Swapping side chains on a nanobody against HigB-1

A glutamate stands out on one helical face of the bacterial toxin HigB-1, its negative charge directly preceding a lysine and an arginine. Further along, the surface turns to small and nonpolar side chains. This is the site our nanobody faces. All structures and outcomes here are computed rather than measured, with each effect judged by comparing predicted interfaces.

Target sequence: MLWVSIVSANCPLDVLRILLLPYLLMILNYADKKTEKFAKGQFVKAFQGFEDQAEKRLAILNAATSLNDLRSLPSNRLESLRGDRAGQYSIRINQQYRICFKWPEDQQGASDVEIVDYH

Starting nanobody: QVQLQESGGGLVQAGGSLRLSCAASGSSGRIVLMGWYRQAPGKQRELLASIGRDGGTNYADSVKDRFTISRDNAKNTVYLQINSLKPEDTAVYYCNSIVRDSGGGFYDYWGQGTQVTVSS

A model of the two together, with the target as the first chain:
Amino acid sequence: MLWVSIVSANCPLDVLRILLLPYLLMILNYADKKTEKFAKGQFVKAFQGFEDQAEKRLAILNAATSLNDLRSLPSNRLESLRGDRAGQYSIRINQQYRICFKWPEDQQGASDVEIVDYH
Amino acid sequence: QVQLQESGGGLVQAGGSLRLSCAASGSSGRIVLMGWYRQAPGKQRELLASIGRDGGTNYADSVKDRFTISRDNAKNTVYLQINSLKPEDTAVYYCNSIVRDSGGGFYDYWGQGTQVTVSS
């Protein structure tokens, strides 16, 4: 990569990406307090039993820079939602729970992130 | 501060196989997800496969039948077995790790990449 060659005589790629980090801000905000607490590493009783699955899917959402990143992974089962959640998207945690979110067109991160019981 | 070291790339004839390795080291939070990406010249970086702490795997459709991700949790190492290689698989292959620190933040670490070149 040409960019690495120009900058990196003494600087490893990981450090350069950290220094240039829009991706540390990928999740912009949360729609509810339970999801925010969980995302901050706190115990949430309502999510008991699927914490590792939820953490994995939050990590995938956090790493995405576009909806295409989410779409390229079929296990996300990315959906554009309708009805009361029109304008939102979801990715699946498991057969019962999803992460719902908005993706503002001028942002590189999800907003209004919420773990939702879709049962 | 996690460091990722890829290995196992090289030149291989079409139809051949390679096994890529990525060892994670350094002081750490909790590694939540590890994955493999590739980037061919002039193309966007593409996710190939990822694996979570629970061992659950995710694959892009383009490689689902030919690539296998696995993980040694004791060594914080992931492997990508890449079979039935085609010239269009020629790319730099990158390892990625997502780490959650004690404050709940996610950190995204990348390796330097390893070149895979498939000759016809």
């Amino acid at each position: 990569m040409l960019w690495v060659s120009i900058v990196s005589a003494n600087c490893p790629l990981d450090v350069l990406r950290i220094l240039l980090l829009p991706y540390l801000l990928m999740i912009l905000n949360y729609a509810d307090k339970k999801t925010e607490k969980f995302a901050k590493g706190q115990f949430v009783k309502a999510f008991q039993g699927f914490e590792d699955q939820a953490e994995k899917r939050l990590a995938i959402l956090n790493a995405a820079t576009s909806l295409n990143d989410l779409r390229s992974l079929p296990s996300n089962r990315l959906e554009s939602l309708r009805g009361d959640r029109a304008g939102q998207y979801s990715i699946r945690i498991n057969q019962q729970y999803r992460i719902c979110f908005k993706w503002p067109e001028d942002q590189q991160g999800a907003s209004d992130v919420e773990i939702v019981d879709y049962h | 501060q996690v460091q990722l070291q890829e290995s196992g790339g090289g030149l291989v004839q079409a139809g051949g196989s390679l096994r890529l390795s990525c060892a994670a080291s350094g002081s750490s939070g909790r590694i939540v997800l590890m994955g493999w990406y590739r980037q061919a010249p002039g193309k966007q970086r593409e996710l190939l496969a990822s694996i979570g702490r629970d061992g659950g795997t995710n694959y892009a459709d383009s490689v689902k039948d030919r690539f296998t991700i696995s993980r040694d949790n004791a060594k914080n190492t992931v492997y990508l077995q890449i079979n039935s290689l085609k010239p269009e698989d020629t790319a730099v292959y990158y390892c990625n790790s997502i780490v959650r620190d004690s404050g709940g933040g996610f950190y995204d670490y990348w390796g330097q990449g390893t070149q895979v070149t498939v000759s016809s």

Numbering runs sequentially along each chain, with no antibody scheme. The glutamate is the target's Glu55. Every swap is in the nanobody, and each round builds on and is compared with the best design so far.

Round 1 changes Gly56 to Asp in CDR2, where the glycine only grazes the target's Lys56. The swap is predicted to be tolerated, with no real gain, and is not kept. The aspartate forms a salt bridge with that lysine, but exposed charges also give up favorable contact with water when they pair, which may cancel the benefit.

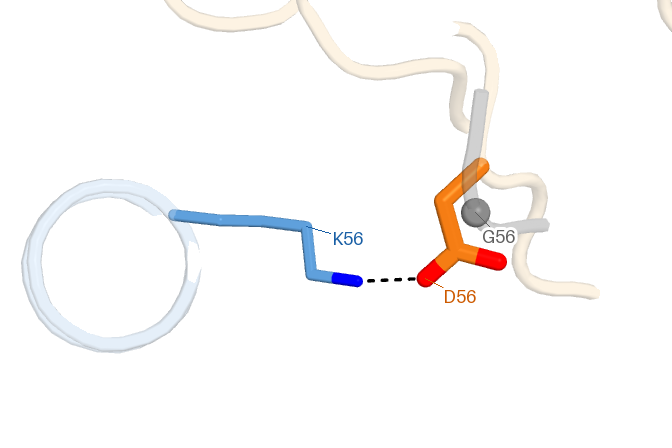
Gly56 to Asp beside the target's Lys56, with the old side chain gray, the new one orange and target residues blue. Dashes in these pictures mark polar contacts in a single prediction; the discussion ignores those that don't recur across predictions.

Round 2 changes Asp54 to Pro, also in CDR2. The aspartate lightly touches the target's Gln53 and Lys56. The variant is inferior by the score, and the model cannot place it reliably. Proline restricts the backbone and lacks an amide hydrogen, so it may distort the loop.

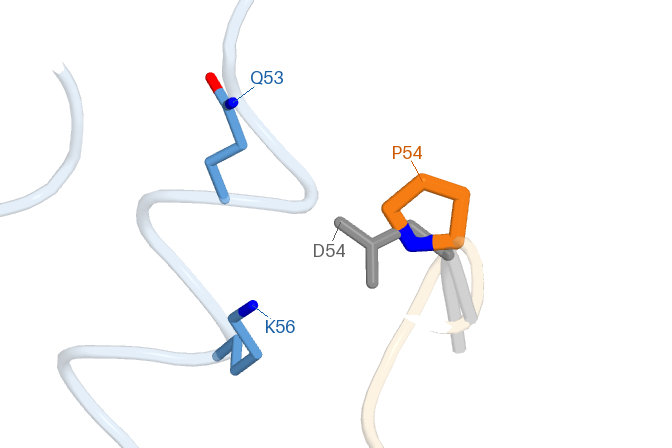
Asp54 to Pro, laid onto the earlier pose, with the target's Gln53 and Lys56.

Round 3 changes Asn58 to Lys. This CDR2 asparagine rests against the target's Leu73 and hydrogen bonds to its Ser75. The modelled interaction gets much weaker, and no dependable pose emerges. The target's Lys56 and Arg57 lie close by and probably repel another positive charge.

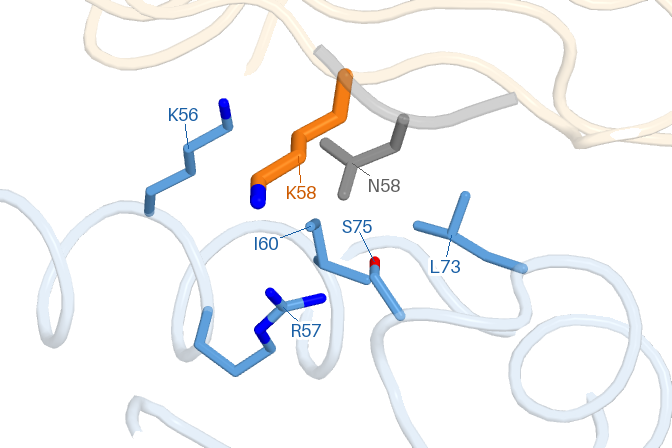
Asn58 to Lys among the target's Lys56, Arg57, Ile60, Leu73 and Ser75.

Round 4 changes Tyr109 to Phe, at a CDR3 position with no stable target contact. The prediction comes out about level. The phenylalanine makes no steady contact either, so the missing hydroxyl seems to matter little.

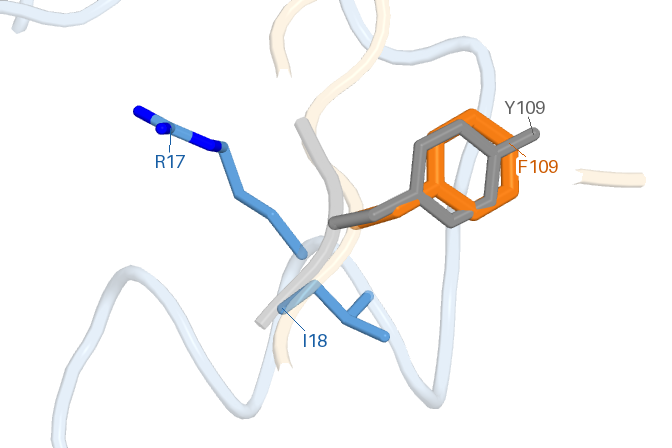
Tyr109 to Phe near the target's Arg17 and Ile18.

Round 5 changes Gly103 to Ser in CDR3, where the glycine brushes the target's Lys40. The score is essentially unchanged. Serine makes the same faint contact, suggesting room for a small side chain but little for it to do.

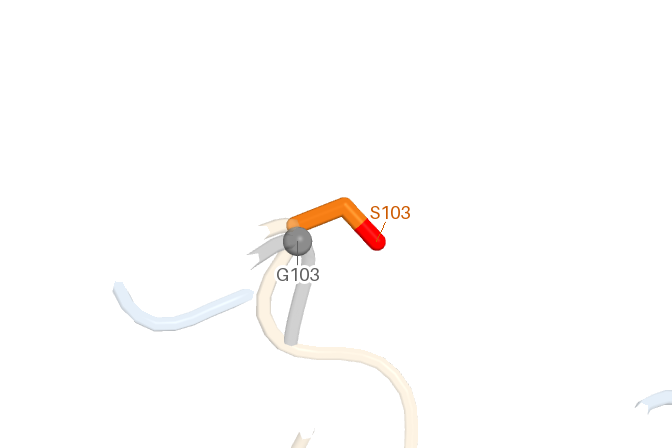
Gly103 to Ser, with no target residue close enough to draw.

Round 6 combines Leu33 to Tyr with Gly56 to Thr. Leu33, in CDR1, lies against the target's Lys56 and Ile60, while Gly56 just reaches that lysine. The pair is predicted to be damaging and leaves the pose uncertain. Tyrosine may crowd the helix, or threonine may strain CDR2, but the effects cannot be separated.

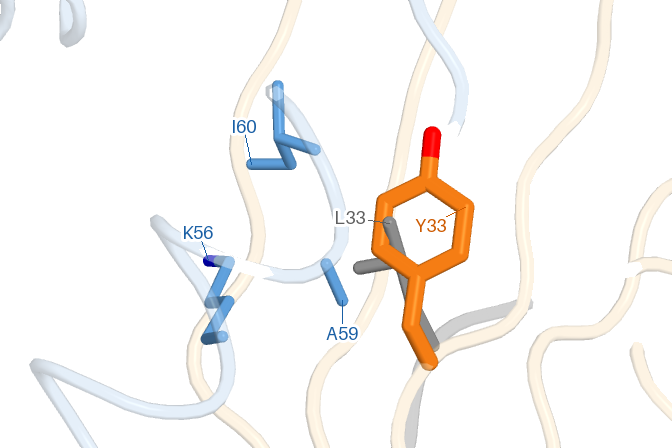
Leu33 to Tyr with the target's Lys56, Ala59 and Ile60.

Round 7 combines Tyr59 to Met with Phe106 to Val. Tyr59, in CDR2, skims the target's Leu73 and Pro74, and Phe106, in CDR3, covers the target's Leu58, Ala59 and Asn62. This design falls behind in the prediction, without a trustworthy pose. Both swaps remove an aromatic ring, and either could be responsible.

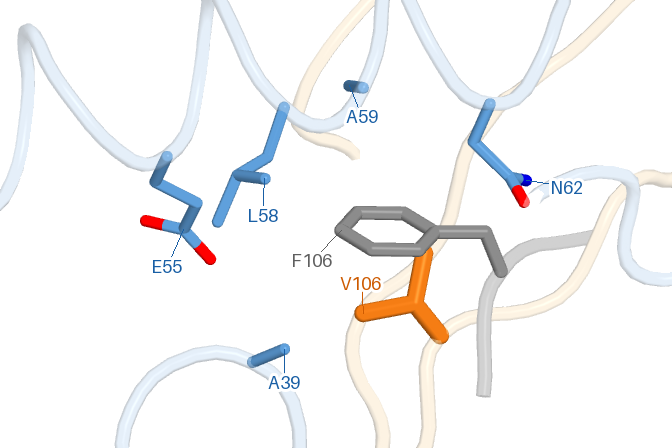
Phe106 to Val with the target's Ala39, Glu55, Leu58, Ala59 and Asn62.

Round 8 changes Arg100 to Trp. This CDR3 arginine lies along the target's Glu55, forms a salt bridge with it, and hydrogen bonds to the target backbone at Phe38 and Ala39. The result is far inferior by the score, and the model finds no convincing placement. Tryptophan is bulky and uncharged, and it probably cannot replace a flexible side chain that serves both an acid and backbone carbonyls.

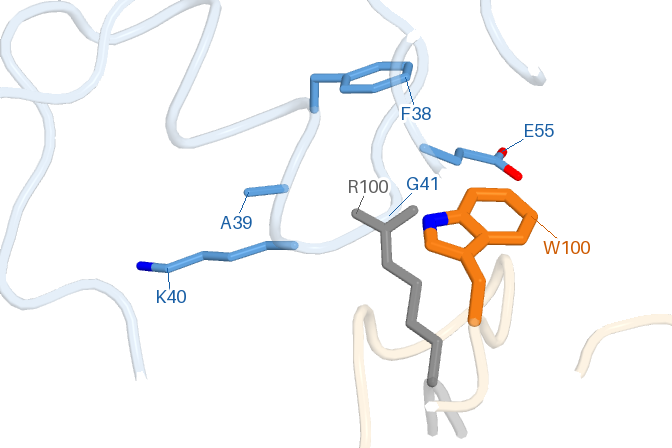
Arg100 to Trp with the target's Phe38, Ala39, Lys40, Gly41 and Glu55.

Round 9, still working from the starting nanobody, combines Asn58 to Glu with Ser102 to Tyr. Asn58 contacts the target's Leu73 and Ser75, while Ser102, in CDR3, has no steady partner. The pair comes out ahead in the prediction and becomes the best design so far. Glu58 keeps the hydrogen bond to Ser75 and adds salt bridges to the target's Lys56 and Arg57, whereas Tyr102 merely grazes the target's Lys40.

Elsewhere, the nanobody's Tyr37 hydrogen bonds to the backbone of the target's Ala63, its Leu47 backbone bonds to the target's Asp69, and its Arg53 pairs with the target's Glu55. Charge matching at position 58 is a plausible explanation, though this round alone cannot divide the credit.

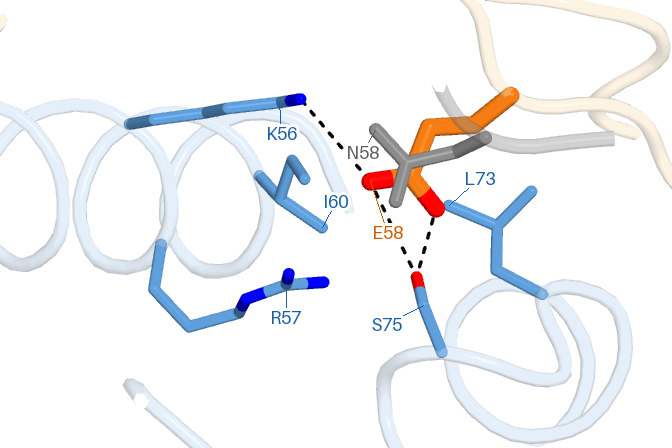
Asn58 to Glu among the target's Lys56, Arg57, Ile60, Leu73 and Ser75.

Round 10 changes Phe106 to Leu. The ring now spreads across the target's Ala39, Glu55, Leu58, Ala59 and Asn62. The modelled interaction gets much stronger, and the swap is carried forward. Yet leucine only lightly touches Ala39, Leu58 and Asn62, and the nanobody's Arg100 loses its bond to the target's Phe38. The gains lie elsewhere, as the nanobody's Val32 settles against the target's Ala59 and its Trp110 against the target's Thr65. Perhaps the ring was keeping the surfaces from seating well. Smaller need not always help, since valine here was part of the losing pair in round 7.

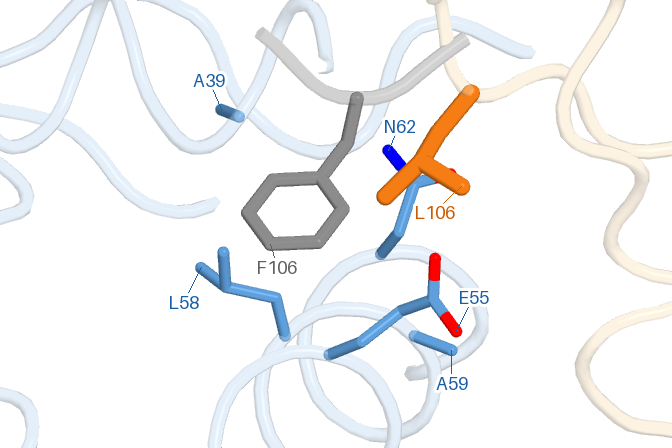
Phe106 to Leu with the target's Ala39, Glu55, Leu58, Ala59 and Asn62.

Round 11 changes Gly29 to Arg, at a CDR1 position without lasting target contact. The swap is predicted to be damaging. Arginine finds no steady partner, and the nanobody's Val32 loses its contact with the target's Ala59. The loop may need glycine's flexibility to position its neighbors.

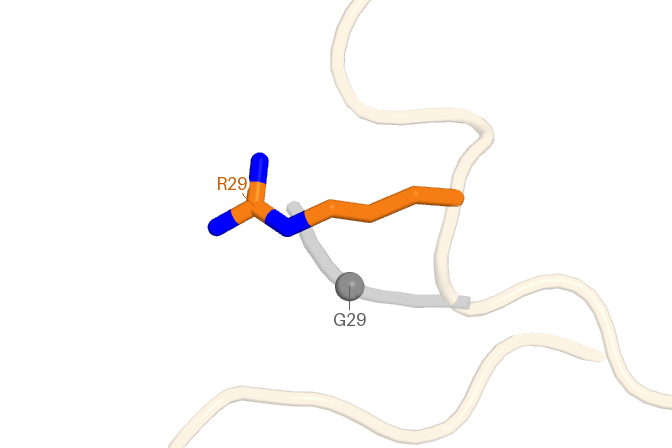
Gly29 to Arg, with the old binder laid onto the new pose and no target residue close enough to draw.

Round 12 changes Ile98 to Val in CDR3, where isoleucine sits against the target's Ala59 and Ala63. The variant is superior by the score and becomes the best design so far. Valine, one carbon smaller, keeps only the Ala59 contact. The contacts do not explain the gain, though a shorter side chain may fit more easily against this flat stretch of helix.

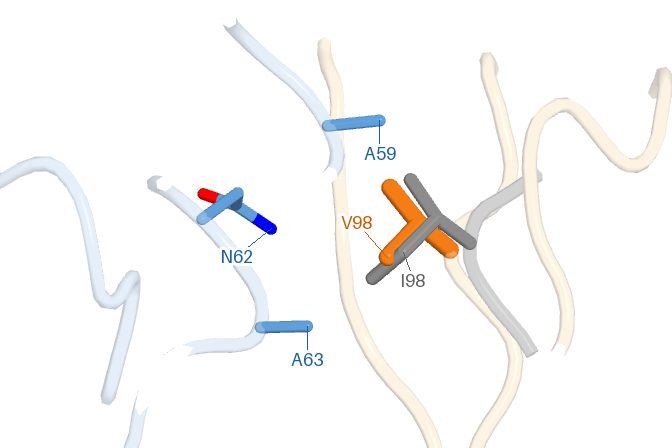
Ile98 to Val with the target's Ala59, Asn62 and Ala63.

Round 13 changes Asp108 to Tyr in CDR3. The aspartate makes only glancing contact with the target's Asn62. The design comes out far behind in the prediction. Tyrosine presses against the target's Ala59 and Asn62, and the pose shifts. The nanobody's Arg100 gains packing against the target's Glu55 but loses its bond to Ala39, while the nanobody's Tyr37 and Trp110 leave the target's Thr65. The ring seems to win local contact by displacing the wider interface.

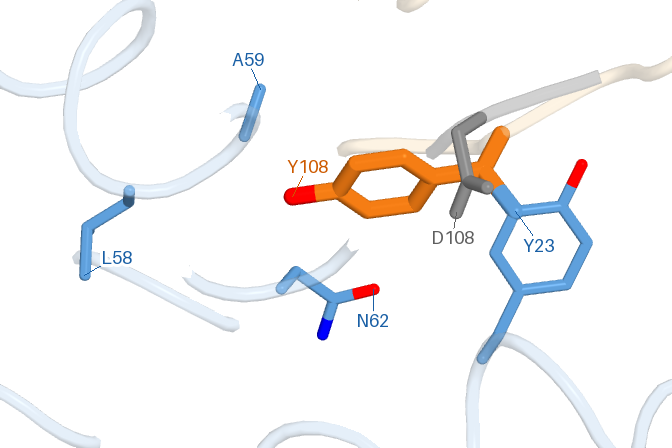
Asp108 to Tyr, with the old binder laid onto the new pose, beside the target's Tyr23, Leu58, Ala59 and Asn62.

Round 14 changes Tyr107 to Val, removing a CDR3 ring that brushes the target's Asn62. The swap is predicted to be tolerated but brings no advantage, so it is not kept. Valine has no steady contact, while the neighboring Leu106 now leans on the target's Leu58. The ring appears dispensable.

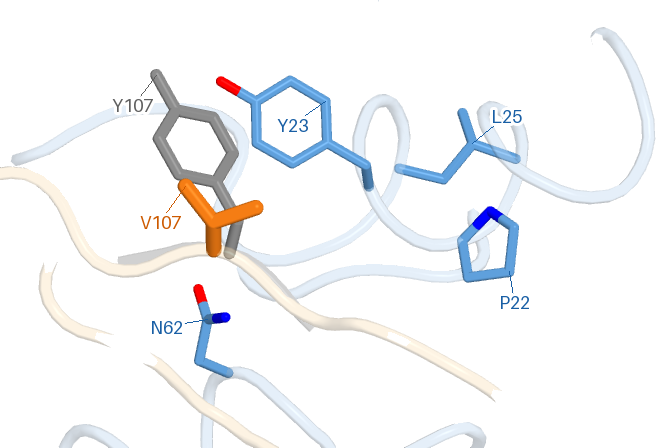
Tyr107 to Val near the target's Pro22, Tyr23, Leu25 and Asn62.

Round 15 combines Glu58 to Met with Asn96 to Gly. Glu58 pairs with the target's Lys56 and Arg57, rests on its Leu73 and bonds to its Ser75. Asn96, at the base of CDR3, just reaches the target's Ala63. The modelled interaction gets far weaker, and the pose becomes unreliable. Methionine cannot form salt bridges and glycine may loosen the loop, so either or both could be at fault.

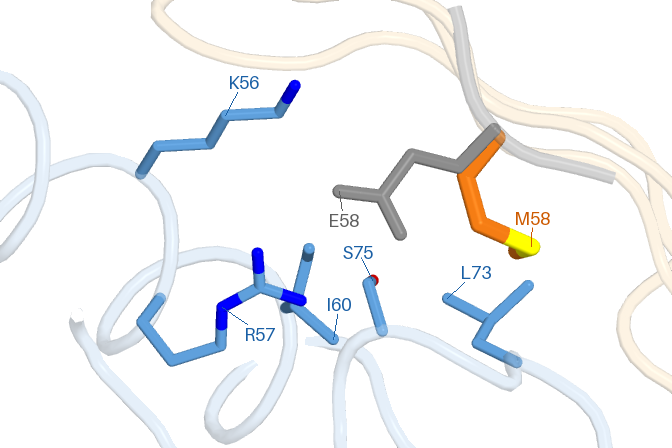
Glu58 to Met, laid onto the earlier pose, with the target's Lys56, Arg57, Ile60, Leu73 and Ser75.

Round 16 changes Glu58 to Asn on its own, putting the original residue in place of the one that links the target's Lys56, Arg57, Leu73 and Ser75. The swap is predicted to be severely damaging, and the model no longer settles on a pose. This isolates the glutamate's value in the current design. Together with the lysine and methionine variants, it suggests that the pocket favors a negative charge with enough reach.

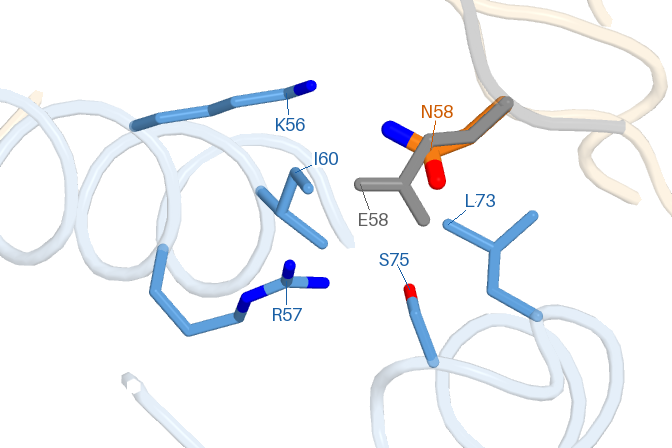
Glu58 to Asn, laid onto the earlier pose, with the target's Lys56, Arg57, Ile60, Leu73 and Ser75.

Round 17 changes Gly56 to Tyr, where the glycine still grazes the target's Lys56. The variant is inferior by the score. Tyrosine touches that lysine just as faintly, and the nanobody's framework residues Tyr37 and Arg45 lose their contacts with the target's Thr65. Since aspartate was tolerated here, glycine itself seems unnecessary, and bulk without a useful partner is the likelier problem.

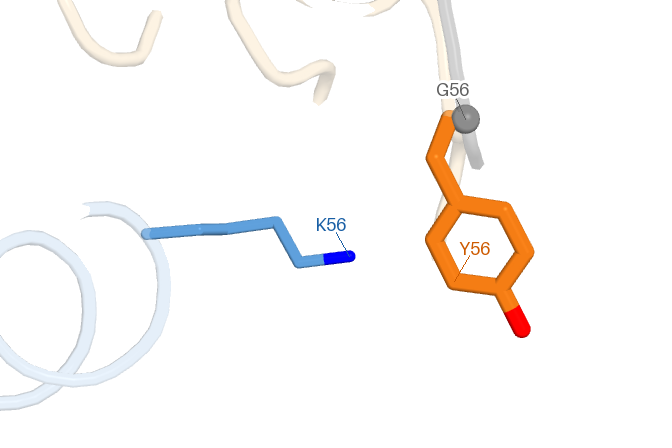
Gly56 to Tyr beside the target's Lys56.

Round 18 changes Arg30 to Lys in CDR1, where the arginine forms a salt bridge with the target's Glu55. The prediction hardly moves, and arginine stays. Lysine makes no steady contact, so this bridge appears expendable, perhaps because the nanobody's Arg53 and Arg100 also engage that glutamate.

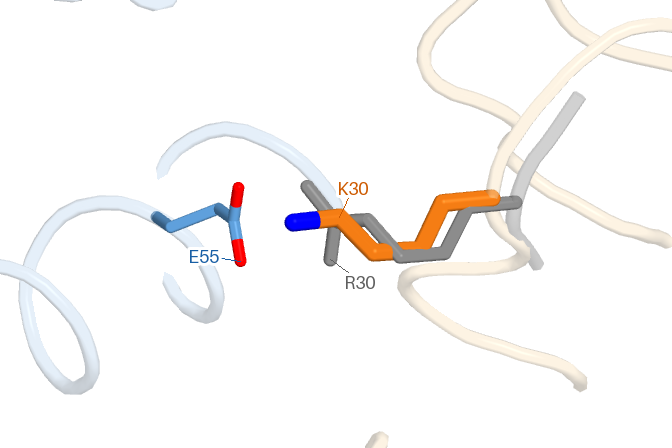
Arg30 to Lys with the target's Glu55.

Round 19 changes Val32 to Lys in CDR1. The valine nestles against the target's Glu55 and Ala59. The modelled interaction gets weaker. Lysine forms a salt bridge with Glu55 but gives up Ala59. The nanobody's Arg30 loses its own bridge, and its Arg45 loses a backbone hydrogen bond to the target's Thr65. The new charge probably competes for a well-served partner while sacrificing nonpolar packing.

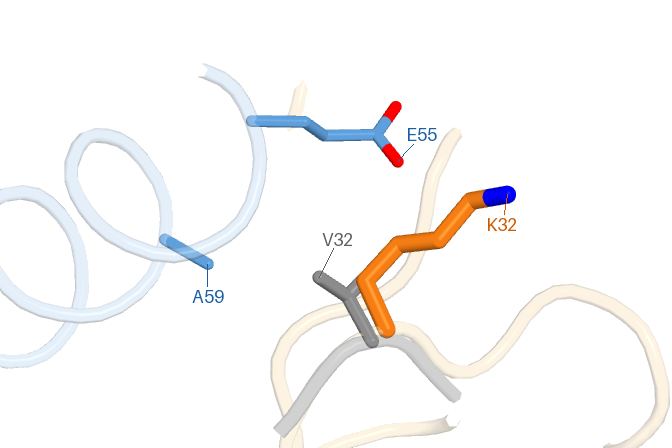
Val32 to Lys with the target's Glu55 and Ala59.

The best design overall is the one from round 12, carrying Asn58 to Glu, Ile98 to Val, Ser102 to Tyr and Phe106 to Leu. It is far superior to the start by the score, and its interface is predicted with confidence.

Final nanobody: QVQLQESGGGLVQAGGSLRLSCAASGSSGRIVLMGWYRQAPGKQRELLASIGRDGGTEYADSVKDRFTISRDNAKNTVYLQINSLKPEDTAVYYCNSVVRDYGGGLYDYWGQGTQVTVSS

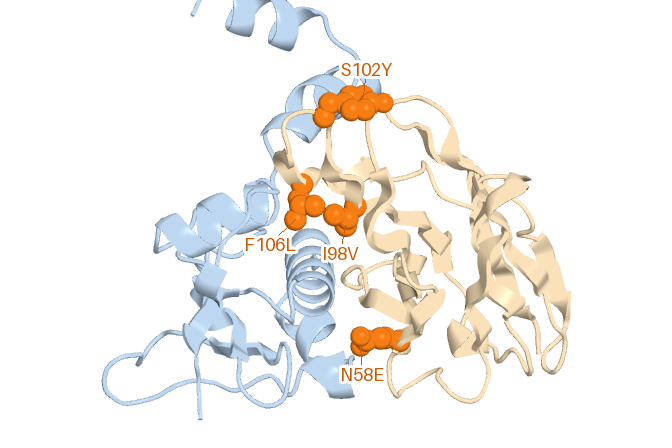
The final complex, with the target pale blue, the binder pale orange and the side chains that differ from the start as orange spheres.

The predictions favor a binder that answers both charged patches on this target. Glutamate at nanobody position 58 meets the target's Lys56, Arg57 and Ser75. Arginine at position 100 joins the target's Glu55 to the backbone at Ala39, with Arg53 also pairing with the target's Asp52 and Glu55. Around the target's Ala59, modest nonpolar side chains are favored: valine at nanobody positions 32 and 98, and leucine at 33 and 106. The framework completes the modelled interface, with Tyr37, Arg45, Leu47, Asp61 and Trp110 lying along the target from Ala63 to Pro74.

The predictions argue against a neutral or positive residue at nanobody position 58, lysine at 32, and large rings at 56, 100, 106 or 108. They also favor leaving the loop residues Gly29 and Asp54 alone. Throughout, a new contact counts for little in the prediction if it unseats the rest of the interface.